# A nanobody against a Pseudomonas DUF1652 protein

Our target is a DUF1652 domain-containing protein from Pseudomonas: MFLSALELRNIIESSFLPKRCQCTLSPDLSMTVKVYGDHQTDQVELQVSGIDASHLNSCREINGLIAGLRSDLAQNATSQPYAPRSKVV

And here is our starting nanobody: QVQLVESGGGLVQPGGRLRLSCAASGFTEYIVIEQWYRQSPGTERELVAAILTKYGTTDYGDSVKGRFTISRDNAKTTVYLEMNSLKPEDTATYYCSAYALLEDYWGRGTQVTVSS

Backbone model:
């Protein structure tokens, strides 16, 4: 019923355009999302790992993940540059 | 950047049906998710239905599952909500929403009233 690994990665990566985003999904359904800033620096603005993708079985759950990642990204833009927040879910 | 215009709301008797439309314009190729929300006075906005634009995958709120259908006409960049077996508790303002380019876009809403 719900998305394949490739489809889920595509949706997550598209959700941060025009920013570049890399989504990786391991066989145990552990997901890592990296969102980059300017292309010149390749600076990682957000990295969240340990996301349990096994619970992403609806548009609502996917939208909730995206909203949380967007909120984390906005926080990193205001908090400062030490390292992007890593979040284990 | 993305503009959303809802239409199709109105007054209908219980057990009736309506079809809502949400026409999108602007940077529509960046839309990732489109949704219908509804809100009655004094309540929080409630998710009714969602569609993932690229894959057409759909999801519904529990209170409307089996009665409502979301669909998308990609050529017209229009999302529909087919509402069947309407109940008085479906009375609300219905809002179309789209997520694109790191932003949420909303229409102005269309009123649906189910009353005898």

The site is mostly helical. The binder's CDR2 lies against target F2, L3 and C59, its CDR1 meets target I11, L17 and N63, and its CDR3 reaches target F16 and R70. Numbering runs sequentially along each chain, without an antibody scheme.

Every structure and every shift in binding here is a computed prediction, unconfirmed by measurement. We compare each mutant with the best design so far, the incumbent.

## Around the three loops

We begin with Y30W and L102I. Binder Y30 rests on target L17, while binder L102 touches target F16 and K19 and hydrogen-bonds through its backbone to target R70. The mutant comes out far behind in the prediction, with no reliable binding pose. Isoleucine's branch near the backbone may crowd the loop, but either change could be responsible.

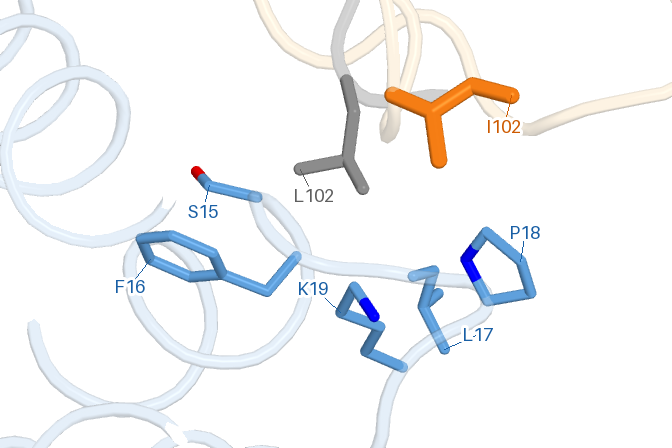
L102I laid onto the incumbent's pose, with the old side chain gray, the new one orange, and target residues including F16 and K19 blue. Throughout, dashed lines are the polar contacts of just the one model drawn; some don't hold up in repeat predictions, and the text doesn't count them.

Now take that same leucine, against target F16 and K19, and make L102M alone. The prediction is about level, so leucine stays. Methionine loses target K19 but keeps F16 and the backbone bond to R70, suggesting that a flexible hydrophobic chain can stand in here.

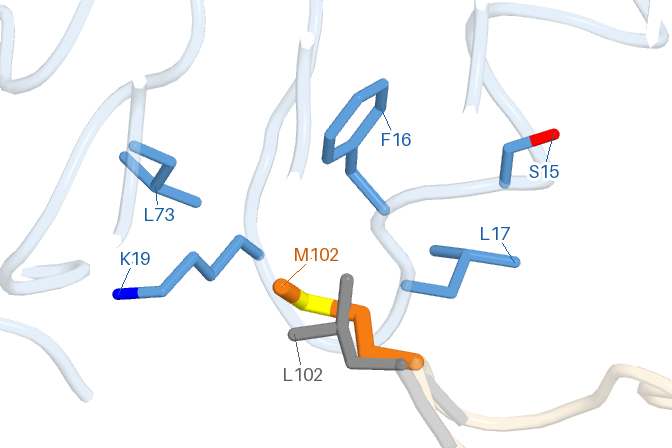
L102M beside target F16, K19 and L73.

Next is K54D, at a lysine that only grazes target N10. This comes out far behind in the prediction, and no convincing complex emerges. Reversing the charge may matter, but so faint a contact doesn't explain the result.

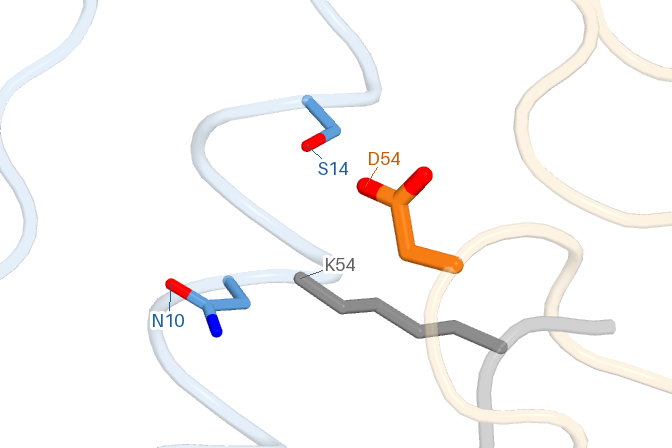
K54D near target N10 and S14.

What about I33R with L101F? The isoleucine sits against target N63, and the leucine brushes target L17 and P18. In the prediction the pair lands far behind, its placement uncertain. Both changes add bulk and one adds charge, and we can't separate their effects.

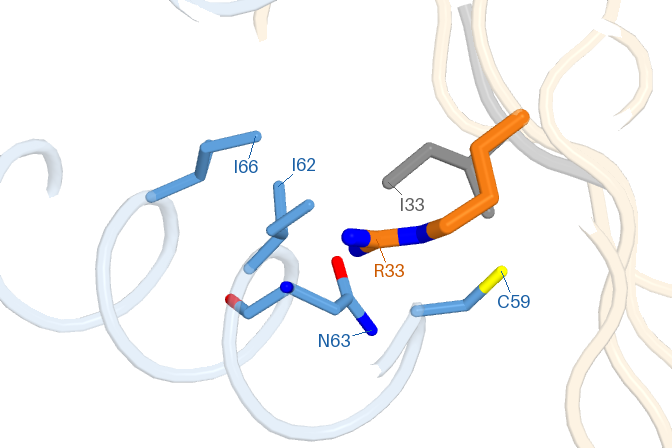
I33R overlaid on the incumbent's pose, near target I62, N63 and I66.

With A50Y, we replace a small side chain that touches target C59. The mutant falls far behind in the prediction and has no dependable pose. The space probably cannot hold an aromatic ring.

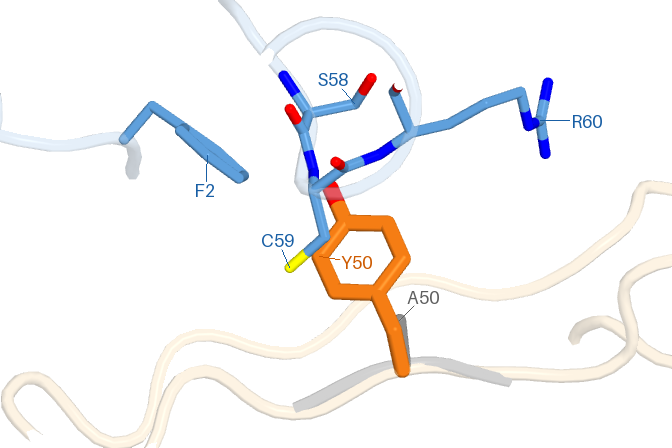
A50Y overlaid on the incumbent's pose, near target F2, C59 and R60.

Consider V32T and T58Y. The valine leans on target I11 and S14, while the old threonine skims target F2 and C59. Together they come out far behind in the prediction, without a clear binding mode. A hydroxyl beside hydrophobic target I11 could be costly, as could tyrosine's bulk.

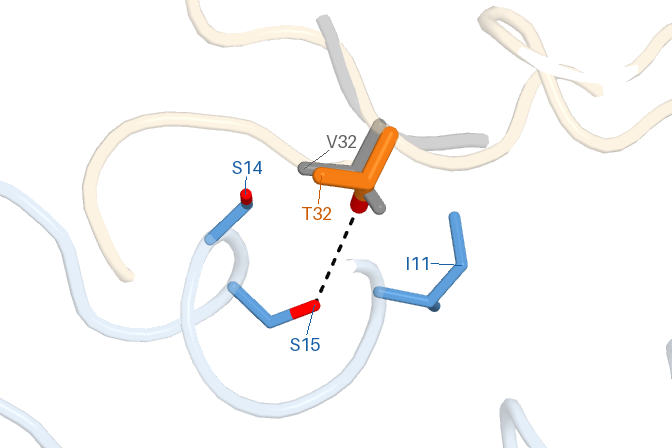
V32T beside target I11, S14 and S15.

Now we make Y55A and Y99L. Binder Y55 covers target L3, E7 and I11. Binder Y99 contacts target S15, I66 and R70, and hydrogen-bonds to that serine's backbone. The prediction puts this mutant far behind and cannot place it reliably. Removing both rings plausibly sacrifices too much packing surface.

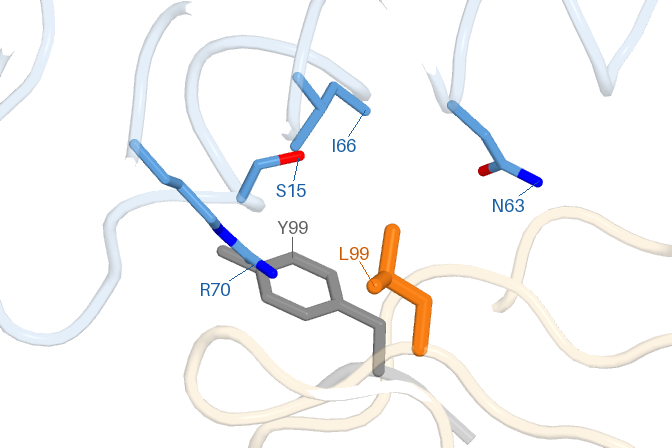
Y99L among target S15, I66 and R70.

## CDR2 and the neighboring CDR1

We turn to T57M, where the threonine touches target F2. This mutant comes out ahead in the prediction and becomes the incumbent. Methionine trades that contact for target M1, L3, N57, S58 and C59, while binder V32 eases off target S14. The longer, nonpolar chain seems to bridge the target's N-terminus and the stretch around its C59.

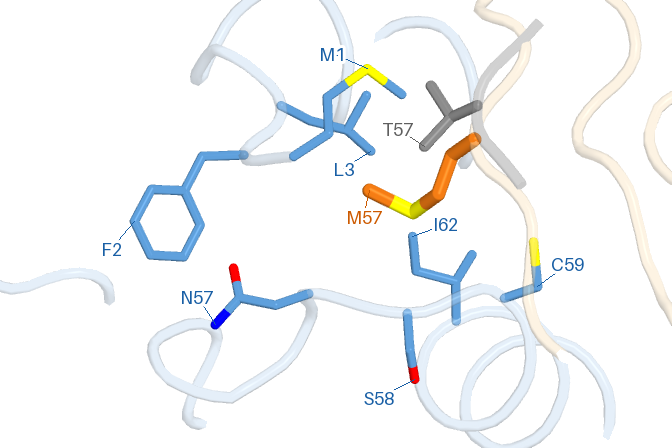
T57M among target M1, F2, L3, N57, S58 and C59.

On that background we try I33L, at the isoleucine facing target N63. It draws about even in the prediction and isn't kept. Leucine still meets target N63; binder L52 gains target I11 and I62, while binder M57 loses target C59. These small shifts may offset one another.

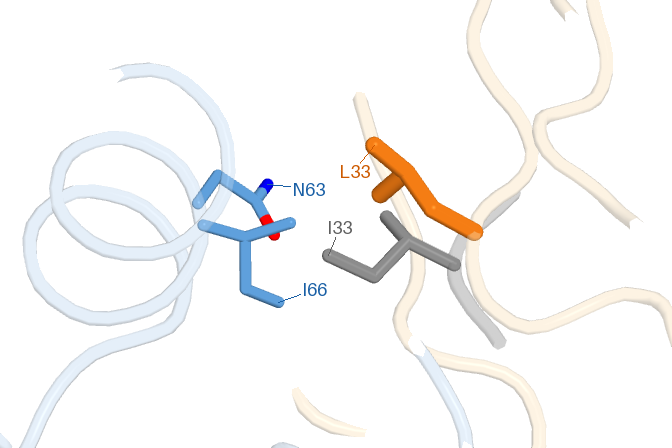
I33L beside target N63 and I66.

Next come L52R and M57D. The leucine lightly touches target L3, I11, C59 and I62, and the methionine spans target M1, L3 and N57 through C59. The pair comes out far behind in the prediction, with no trustworthy pose. This largely nonpolar patch likely offers little compensation for burying charges.

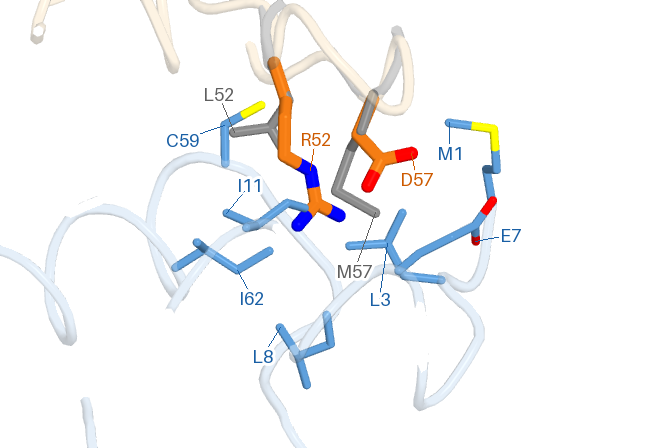
M57D and L52R overlaid on the incumbent's pose, near target L3, I11, C59 and I62.

Suppose we combine I33L, at target N63, with M57F, replacing that same bridging methionine. This comes out behind in the prediction. Leucine keeps its contact, but phenylalanine meets only target F2 and L3, and binder Y55 loses target L3. Since I33L alone is neutral, the rigid ring is the likely cause.

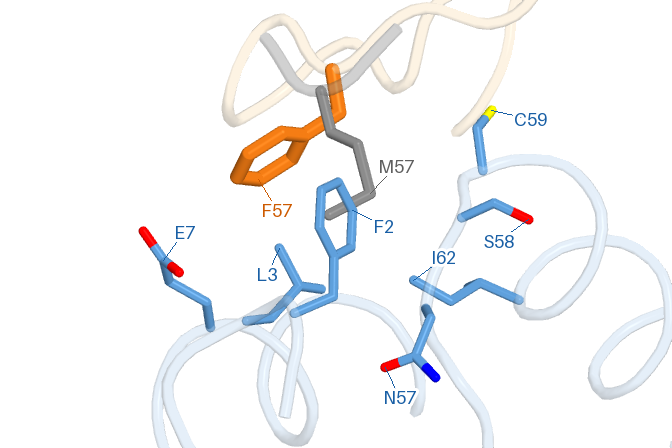
M57F near target F2, L3 and C59.

## CDR3 and the loops across from it

Here are Y30N and L102V, changing the tyrosine on target L17 and the leucine on target F16 and K19. The mutant trails far behind in the prediction, its pose unresolved. Both side chains get shorter, so either may fall short of its hydrophobic partner.

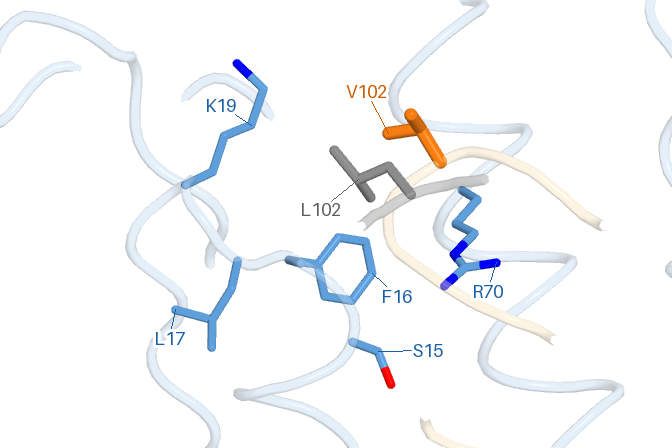
L102V near target F16, K19 and R70.

Now look at V32L with D104E. In the incumbent, the valine just brushes target I11, S14 and S15, and the aspartate forms a salt bridge with target R70. In the prediction, this pair comes out far behind. Leucine settles against target S14 and S15, but glutamate finds no stable partner. The lost salt bridge is a plausible cause, though leucine may contribute. Notice that keeping a charge doesn't guarantee keeping its interaction.

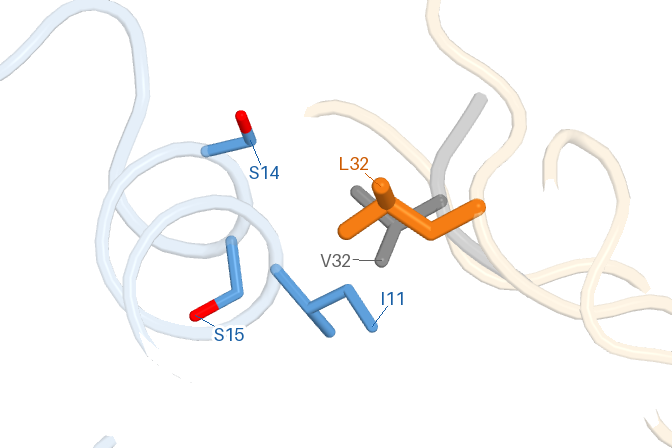
V32L beside target I11, S14 and S15.

M57W and L102F replace the methionine between target L3 and C59 and the leucine against target F16 and K19. The result is far behind in the prediction, with no credible complex. One or both rings may be too bulky or rigid to fit.

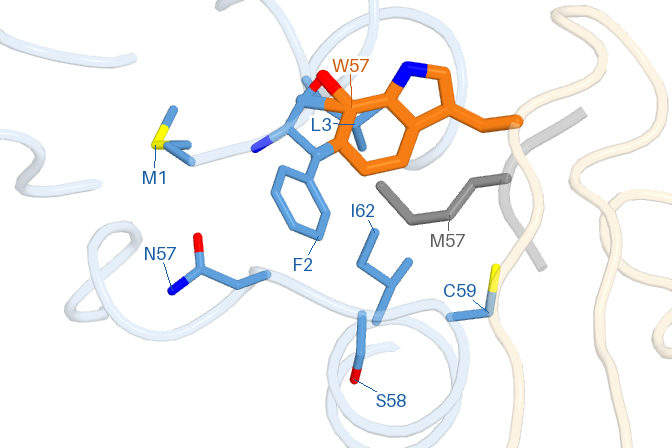
M57W near target M1, F2, L3 and C59.

## Along CDR2 and out to the rim

Take I51Y, at an isoleucine that hardly reaches target C59. The prediction is essentially a tie, and the incumbent stays. Tyrosine makes no lasting target contact, though binder L52 picks up target I11. This side chain probably lies outside the main interface.

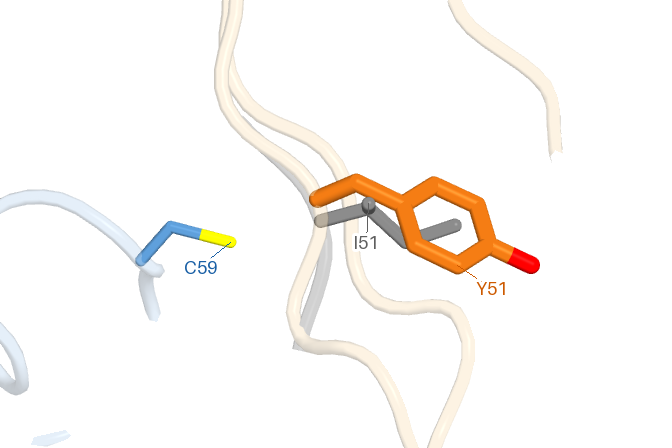
I51Y with target C59.

Now we pair A50I with L102M. The alanine touches target C59; the leucine touches target F16 and K19, with its backbone bonded to target R70. This mutant comes out ahead in the prediction, and both changes carry forward. Isoleucine reaches target N63 as well as C59, and the new methionine keeps leucine's packing but loses the backbone bond.

Elsewhere, binder V32 regains target S14, binder Y55 leaves target L3, and binder M57 trades target M1 and N57 for F2. Because L102M alone is neutral in the starting design, A50I is the likelier contributor, perhaps filling a gap too small for tyrosine.

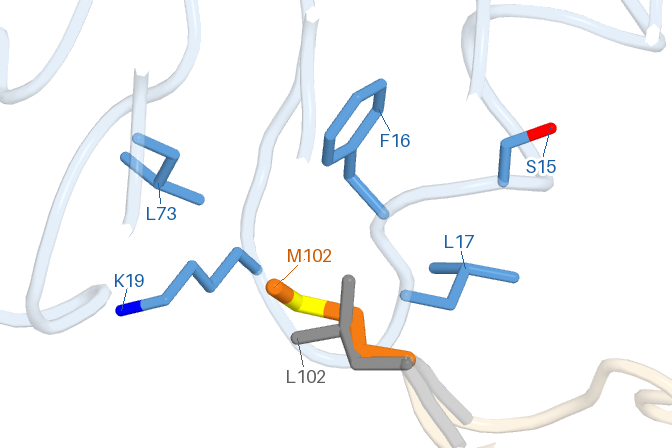
L102M beside target F16, K19 and L73.

Then we have Y30W with Y55Q. Binder Y30 rests on target L17, while binder Y55 contacts target E7 and I11 and now hydrogen-bonds to target N10. The mutant runs about level in the prediction, so neither change is kept. Tryptophan holds target L17, and glutamine lies along target L3, E7 and I11 without the hydrogen bond. Both apparently preserve enough packing, which casts suspicion on L102I in our first mutant.

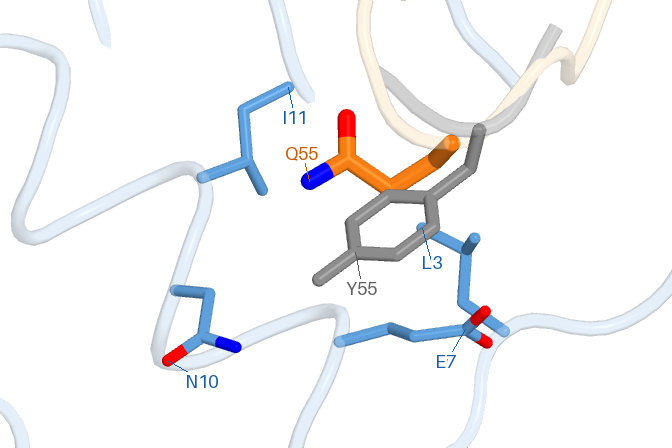
Y55Q beside target L3, E7, N10 and I11.

## The whole interface

The best design carries A50I, T57M and L102M, and comes out far ahead of the start in the prediction, with a confidently modelled interface. Here is its sequence: QVQLVESGGGLVQPGGRLRLSCAASGFTEYIVIEQWYRQSPGTERELVAIILTKYGMTDYGDSVKGRFTISRDNAKTTVYLEMNSLKPEDTATYYCSAYALMEDYWGRGTQVTVSS

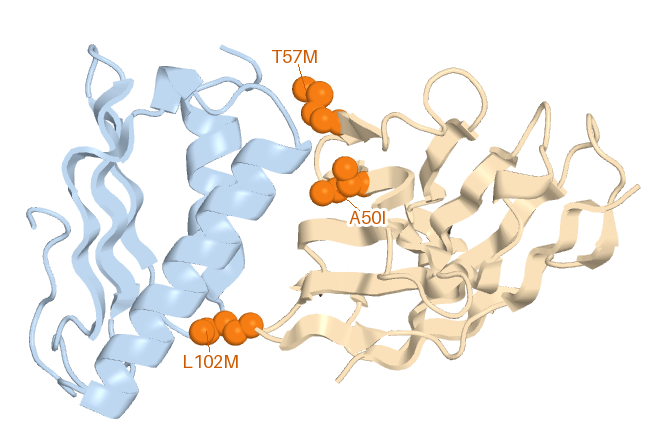
The final complex, target pale blue and binder pale orange, with the A50I, T57M and L102M side chains as orange spheres.

So what does this target want? The predictions favor flexible, nonpolar methionine at binder position 57, against the target's N-terminus, and probably a medium aliphatic side chain at binder 50, against target C59 and N63. On the binder, leucine or methionine suits 102, isoleucine or leucine suits 33, an aromatic ring serves at 30, and tyrosine or glutamine at 55.

They also favor keeping binder V32, Y99 and D104, the last paired with target R70, though that evidence comes from double mutants. The binder changes they disfavor are aromatic rings at 50 or 57 and aspartate at 54, and, less certainly, charges at 33, 52 or 57 and side chains that branch near the backbone at 102.